# An antibody Fv against human PPT2, mutation by mutation

The surface this Fv covers on the human lysosomal thioesterase PPT2 is a patchwork of helices and loops, where tryptophan, phenylalanine and aliphatic side chains lie among arginines and glutamates. Every structure and binding outcome here is a computational prediction, not a measurement.

PPT2: SYKPVIVVHGLFDSSYSFRHLLEYINETHPGTVVTVLDLFDGRESLRPLWEQVQGFREAVVPIMAKAPQGVHLICYSQGGLVCRALLSVMDDHNVDSFISLSSPQMGQYGDTDYLKWLFPTSMRSNLYRICYSPWGQEFSICNYWHDPHHDDLYLNASSFLALINGERDHPNATVWRKNFLRVGHLVLIGGPDDGVITPWQSSFFGFYDANETVLEMEEQLVYLRDSFGLKTLLARGAIVRCPMAGISHTAWHSNRTLYETCIEPWLS

Starting Fv: VH: QVQLVQSGAEVKKPGSSVKVSCKASGGTFSSYAISWVRQAPGQGLEYLGYIIPIFGTAYYNEKFKGRVTITADKSTSTAYMELSSLRSEDTAVYYCARVGYDSYGYEPFDYWGQGTMVTVSS VL: DVVMTQSPLSLPVTLGQPASISCRSSQSLVYSDGNTYLYWFQQRPGQSPRRLIYKVSNRDSGVPDRFSGSGSGTDFTLKISRVEAEDVGVYYCMQGTHWPYTFGQGTKLEIK

Predicted starting complex, target first:
């Protein structure tokens, strides 16, 4: 029998979006219990990420309790950030595979939905003015907005991403790192044709420097300092990188080749 | 420069609804917050909620639980506040106000609308 | 909700004399970014409120330098060094750190 799978959706999303992923899992891993969490759907996905983490924590506890052998997480887009924080705050999680499906793990500096955010003027150069304020931090997008041209504001104002990345001091940082390191595998999925995650390398813990040059995971200060355990996980051989070209942001959970290549091998 | 122009005064019966508009000109409407604040006759200011139009959703003071709806129409640069199940104690001047920015970032209430008197009487 | 308490609620002042208005919050107004989101507004009779001071001590553009703000944590003060006739109105403090954002009761400044 296979470990249960818990699925966490992204911004402006709902459980219906994963119907094809459910079909693929049923075909390759028959009998697997899959739970797509139906929390913070649609516009509720704009609520503060810490609030979402608390709600998802309450939902996963009984599932994990019924599966002492472990569970897998598949977390899409914004949901990957919810899941990473969840793994940090839960000292009793039993997650084997954490599958991060095109998630802005080092932040976002571009359109979160390229179809909905098309404006005559550049939005990304102005969003820092909203996001790095108490009013803006009440919205999930601002919790992981990372303007490389206003890094001081990000470091001071981010109520979520700068904290879970260990970029700003927090009394729980050591405990969060310990908890996160209990994961069996970290599977990073994304690609250059995503069109929404900006830079797309954020899905692999890469991000822009001040000149908008992408620094890869191993060049990031949070990796080098091992702030939340990335260097440790890489040294254990626990990080799997699965880039795939030709997949748009809304297609990651409905592409069979992507599933078979990047997801299926990790659903033991 | 930045100007917030509100809809005219309204007289309503208890149990009905009112929808007040706030049209912004000057500046970039979608990237700053629009707040709604009211002032009952002879009383102080009370925060109802705010919207950041680019996100298309609003935060509400729990005091008005389920009675307030705040929306924005980016195409017309207009924010709306609708208050339902009106009571006599909802008689007040309703203001919209911009949460704008300066060289330090995002700062509240740099521009206010002229106010909309809503009178609830039988 | 954070309670903002102003003192005094009524402040009669002789022209040319100083005035001081106190505002206390039930919780610290220091946000995670180190800023303190405490604001002062003036509402002259028959007018919309006008912002005077943002983030404790920063005077808004066009506000005379006789107005000053100070304080930290939970205790804040608005001072007018020399009250003028045009200063008549109601003064409100507001906190923008903790949702829902809340105002003080107001202090009515009057000329004796």

Numbering is sequential along each chain. Antibody residues carry VH or VL; all others belong to PPT2.

Initially, CDR-H2 covers Phe139 and its hydrophobic neighbours, CDR-H3 and CDR-L3 converge on Trp135, and CDR-L1 rests against Pro134 and Asn156. Each round mutates the incumbent, the best design so far.

## Round 1

As a result of VH Tyr59Asn + VL Trp99Thr, predicted affinity is gained, and both are kept. In CDR-H2, the tyrosine lies against Glu138 and Phe139 and bonds to the Glu138 backbone; asparagine only brushes them. In CDR-L3, threonine grazes Glu138, where tryptophan has no lasting contact. These sparser contacts do not explain the gain.

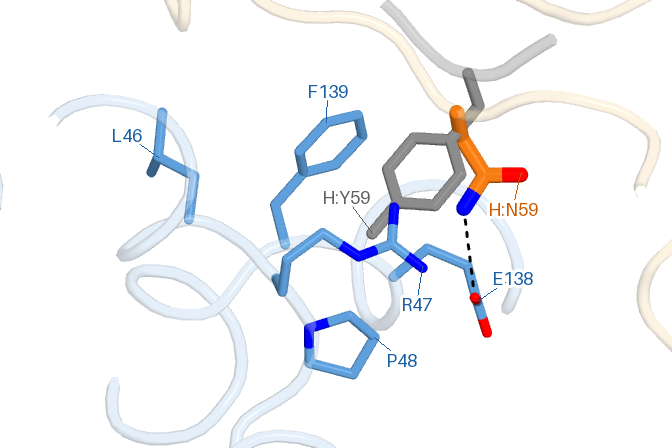
VH Tyr59Asn near Arg47, Glu138 and Phe139, with the old side chain gray, the new one orange and PPT2 residues blue. Dashes in these pictures mark polar contacts in a single prediction; the text follows the consensus of the predictions, so the two can differ.

## Round 2

Introducing VL Ser32Thr + VL Thr99Trp is expected to raise binding, and both carry forward. The CDR-L1 threonine gives up serine's hydrogen bond to the Asn156 backbone, while the restored tryptophan now settles against Glu138. That packing may outweigh the lost bond.

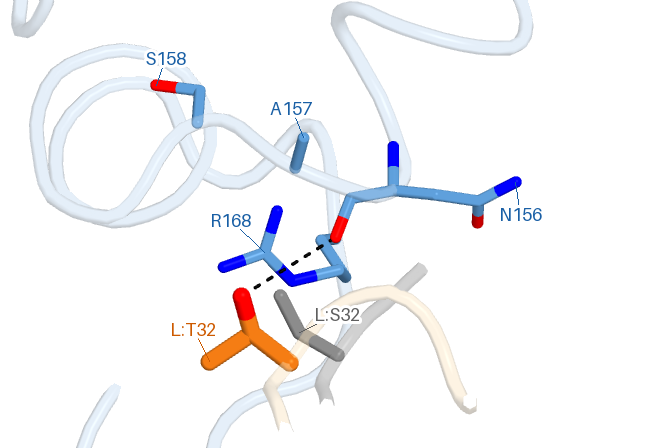
VL Ser32Thr beside Asn156, Ala157 and Arg168.

## Round 3

For the VH Tyr50Leu + VL Trp99Asn variant, binding probably deteriorates. The CDR-H2 tyrosine bonds to the Trp135 backbone and presses against Trp135 and Phe139; leucine, shorter and without a hydroxyl, holds neither. Asparagine still meets Glu138, so the missing tyrosine is the likelier cause, though contacts also shift elsewhere.

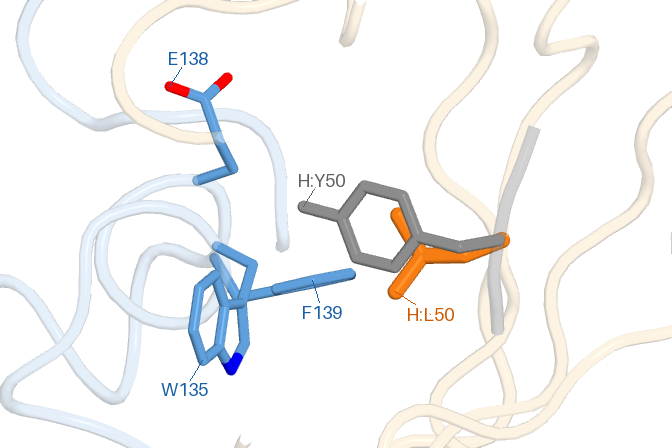
VH Tyr50Leu with Trp135, Glu138 and Phe139.

## Round 4

The complex bearing VH Phe55Ile + VL Asp33Asn is predicted to be far looser than the incumbent's. The pose changes: phenylalanine sits against Leu127, Phe139 and Cys142, whereas isoleucine meets Leu46, Arg47 and Phe139. The VL residue leaves Asn156 and Ala157 for the Tyr132 backbone. Either mutation could be unseating the Fv.

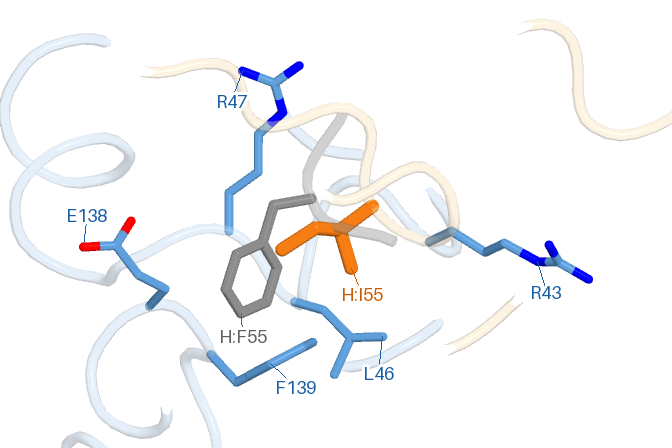
VH Phe55Ile near Leu46, Arg47 and Phe139, with the old binder laid onto the new pose.

## Round 5

With VH Val99Gly + VL Thr32Ser, modelled affinity is gained, giving a new incumbent. Glycine removes a CDR-H3 contact with Trp135, while serine, like threonine, only skims Asn156, Ala157 and Arg168. Perhaps removing the branched valine lets neighbouring rings fit Trp135 better.

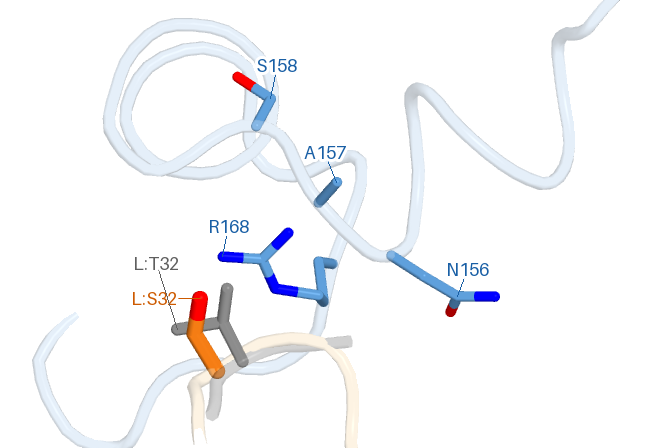
VL Thr32Ser beside Asn156, Ala157 and Arg168.

## Round 6

Introducing VH Ala33Val + VH Gly99Val is predicted to lower binding sharply. Both valines contact Trp135, which the CDR-H1 alanine only grazes and glycine does not hold. However, VH Tyr106 and VL Tyr39 lose their contact with it, suggesting that the added bulk displaces better partners.

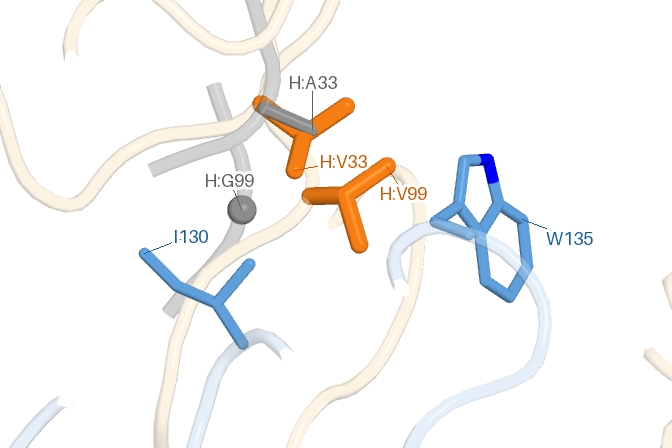
VH Ala33Val + VH Gly99Val with Ile130 and Trp135.

## Round 7

For VL His98Gln + VL Trp99Phe + VL Tyr101Phe, all in CDR-L3, computed binding deteriorates. VL position 98 stays unengaged and VL position 99 still meets Glu138. VL Phe101 lies against Pro134 and Trp135 but cannot make tyrosine's bond to the Pro134 backbone. VH Tyr106 and VL Tyr39 again come off Trp135 as other residues move in. No single mutation can be blamed.

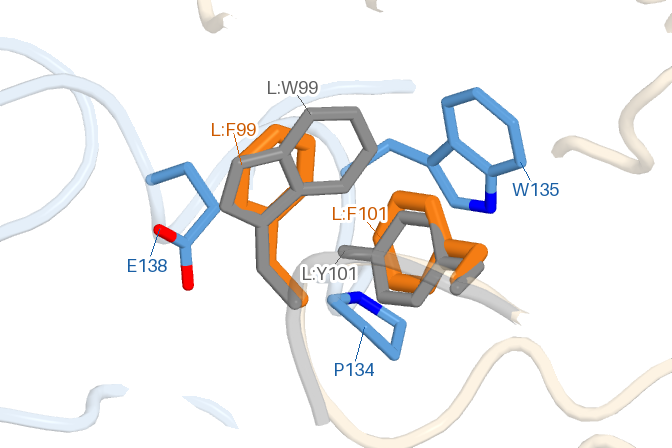
VL Tyr101Phe + VL Trp99Phe with Pro134, Trp135 and Glu138.

## Round 8

The complex bearing VH Gly99Val + VL His98Glu is likely looser than the incumbent's. Valine regains its Trp135 contact, while neither histidine nor glutamate engages PPT2. This fits a preference for glycine at VH position 99, although the added charge could also matter.

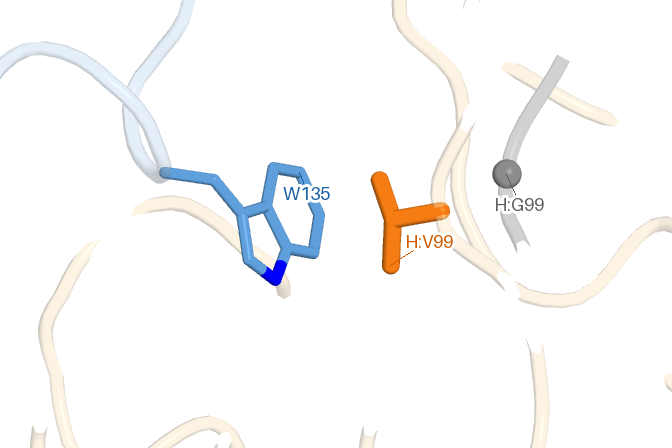
VH Gly99Val beside Trp135.

## Round 9

As a result of VH Ile54Tyr + VH Ala58Asn + VL Asp33Tyr, much predicted affinity is lost. The Fv docks elsewhere. VH position 54 leaves Phe119 and Met123 for a patch around Trp200, VH position 58 loses its glancing contact with Phe139, and VL position 33 abandons Asn156 for the region of Asp13 and His253. The original site may not accommodate one or both tyrosines.

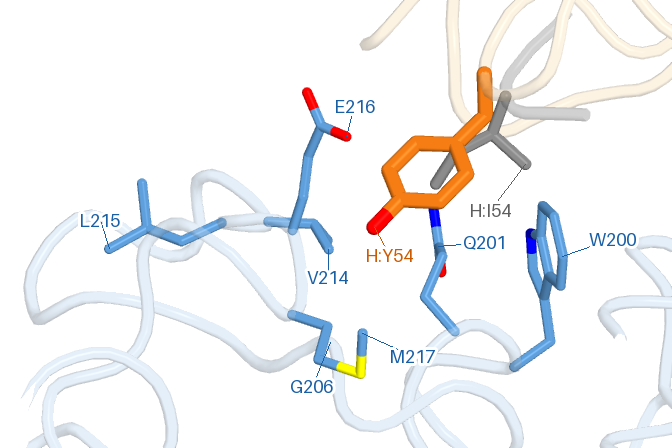
VH Ile54Tyr near Trp200, Gln201, Val214 and Glu216, with the old binder laid onto the new pose.

## Round 10

Introducing VH Ala58Thr + VL His98Gln + VL Tyr101Phe is expected to lower binding. Threonine, like alanine, merely brushes Phe139, and glutamine finds no partner. VL Phe101 again trades the Pro134 hydrogen bond for packing. Elsewhere, VH Phe55 loses Ile141 and VL Tyr39 loses Trp135, which may outweigh new contacts from VH Ala33 and VH Asp102.

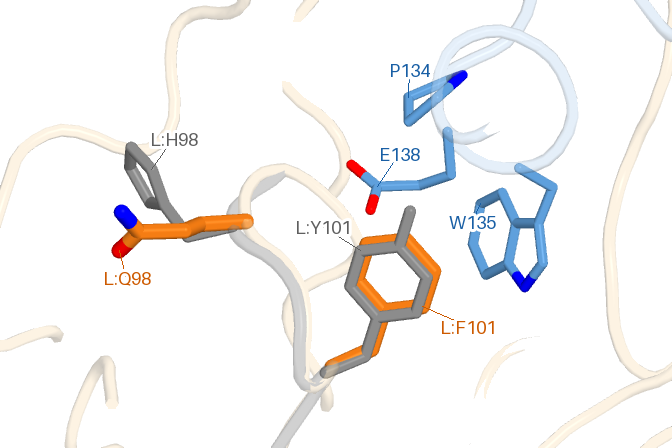
VL Tyr101Phe + VL His98Gln with Pro134, Trp135 and Glu138.

## Round 11

For VH Glu62Asp + VL His98Gln + VL Tyr101Phe, binding probably improves, and all three are kept. VL Phe101 packs as in round 10, but VL Tyr39 now stays on Trp135 and VL Ser32 bonds to the Asn156 backbone. Neither acid at VH framework position 62 has a steady contact, so its influence is presumably indirect. The VL pair's outcome seems to depend on what accompanies it.

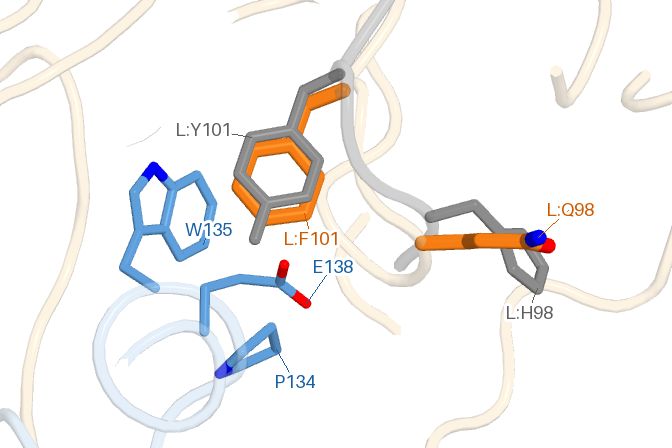
VL Tyr101Phe + VL His98Gln shown with Pro134, Trp135 and Glu138.

## Round 12

The complex bearing VH Ser31Met + VH Asn59Arg + VH Asp62Glu is predicted to be about as tight as the incumbent's, so the incumbent stays. In CDR-H1, methionine turns serine's glancing contact into packing against Met123, Asn126 and Leu127. Asparagine by now hydrogen-bonds to Glu138; arginine instead forms salt bridges with Glu51 and Glu138. Its proximity to Arg47, the framework reversion or a lost bond between VH Gly56 and Arg43 may offset these additions.

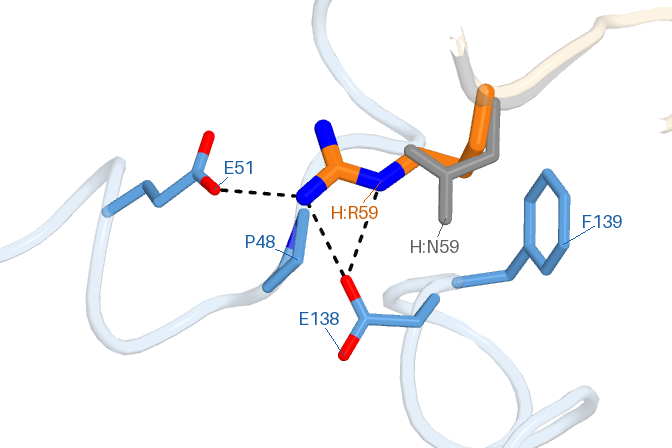
VH Asn59Arg with Pro48, Glu51, Glu138 and Phe139.

## Round 13

With VH Asn59Tyr + VH Tyr106Trp + VL Phe101Tyr, modelled affinity falls steeply. In the incumbent, these positions hold Glu138, Ile130, Pro134 and Trp135. The variant cannot be placed reliably, so it has no contacts to interpret. Both tyrosines occur in earlier incumbents, which casts suspicion on the bulky CDR-H3 tryptophan without isolating it.

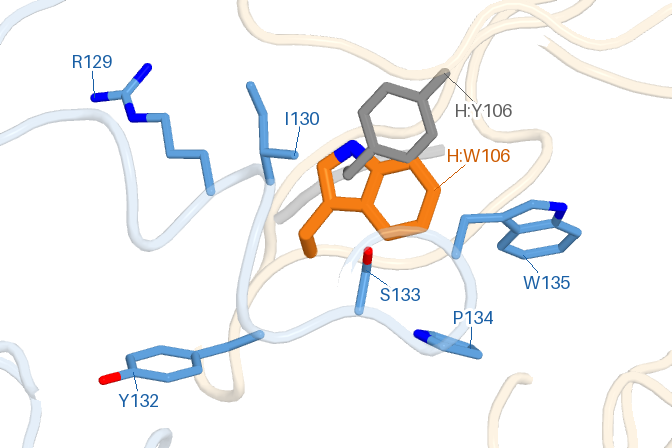
VH Tyr106Trp near Arg129, Ile130 and Trp135.

## Round 14

Introducing VH Thr57Gly + VH Asn59Arg is expected to raise binding slightly, and both carry forward. Glycine gives up most of threonine's contact with Leu46 and Phe139. Arginine replaces asparagine's hydrogen bond with salt bridges to Glu51 and Glu138 and lies along Pro48 and Phe139, still near Arg47. Lost packing and like-charge repulsion may keep the gain small.

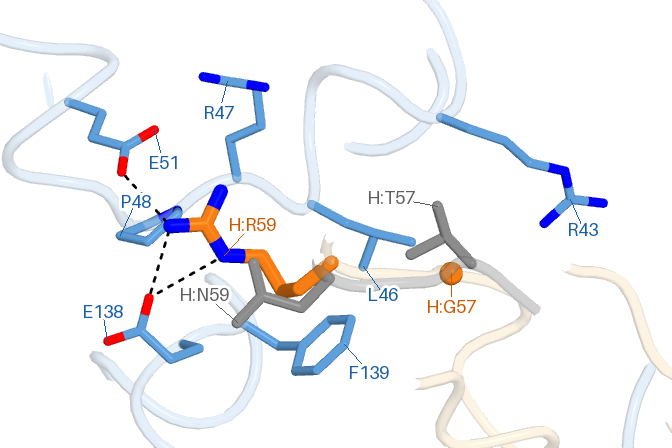
VH Asn59Arg + VH Thr57Gly with Leu46, Arg47, Glu51, Glu138 and Phe139.

## Round 15

For VH Tyr101Val + VL Phe101Trp, binding probably persists about unchanged, and neither is kept. The CDR-H3 valine retains Arg129 but loses Ile130, while tryptophan adds Glu138 to phenylalanine's contacts with Pro134 and Trp135. Hydrogen bonds and packing come and go elsewhere, so the changes may cancel.

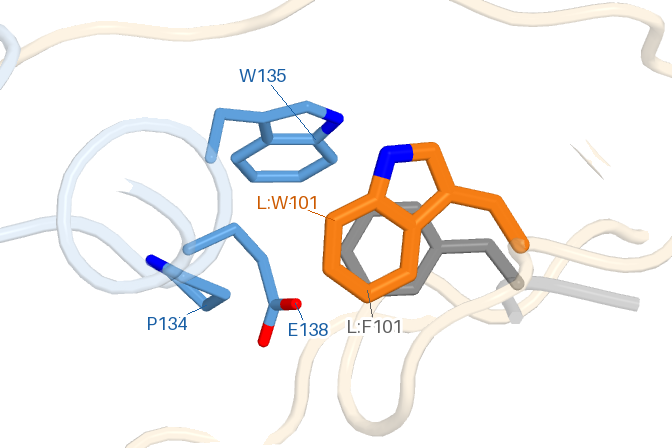
VL Phe101Trp with Pro134, Trp135 and Glu138.

## The resulting Fv

The best design is that of round 14, predicted to bind far better than the start. Its net mutations are VH Thr57Gly + VH Tyr59Arg + VH Glu62Asp + VH Val99Gly + VL His98Gln + VL Tyr101Phe, and its interface is modelled with confidence.

Final Fv: VH: QVQLVQSGAEVKKPGSSVKVSCKASGGTFSSYAISWVRQAPGQGLEYLGYIIPIFGGARYNDKFKGRVTITADKSTSTAYMELSSLRSEDTAVYYCARGGYDSYGYEPFDYWGQGTMVTVSS VL: DVVMTQSPLSLPVTLGQPASISCRSSQSLVYSDGNTYLYWFQQRPGQSPRRLIYKVSNRDSGVPDRFSGSGSGTDFTLKISRVEAEDVGVYYCMQGTQWPFTFGQGTKLEIK

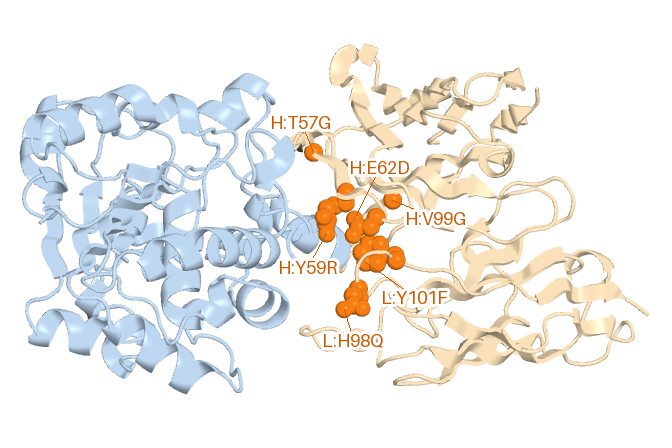
The whole final complex, with PPT2 pale blue, the Fv pale orange and side chains that differ from the start as orange spheres.

## What PPT2 wants from a binder

The predictions favor a largely aromatic enclosure for Trp135. VH Tyr50, VH Tyr106, VH Pro108, VL Tyr39, VL Met94 and VL Phe101 surround it, with hydrogen bonds from VH Tyr47 and VH Tyr50. Small residues at VH positions 33 and 99 appear to leave it the room it needs.

Around Phe139, they favor a hydrophobic CDR-H2, with VH Ile52, VH Ile54 and VH Phe55. Arginine at VH position 59 can pair with Glu51 and Glu138, though the benefit is slight and appears only alongside VH Gly57. At the rim, VL Trp99 covers Glu138, while the small polar VL Ser32 and VL Asp33 hold the Asn156 backbone.

The predictions disfavor crowding Trp135, swapping the rings of VH Tyr50 or VH Phe55 for aliphatic side chains, and enlarging VH Ile54, VH Tyr106 or VL Asp33. Each of these preferences is inferred from mutations made in combination.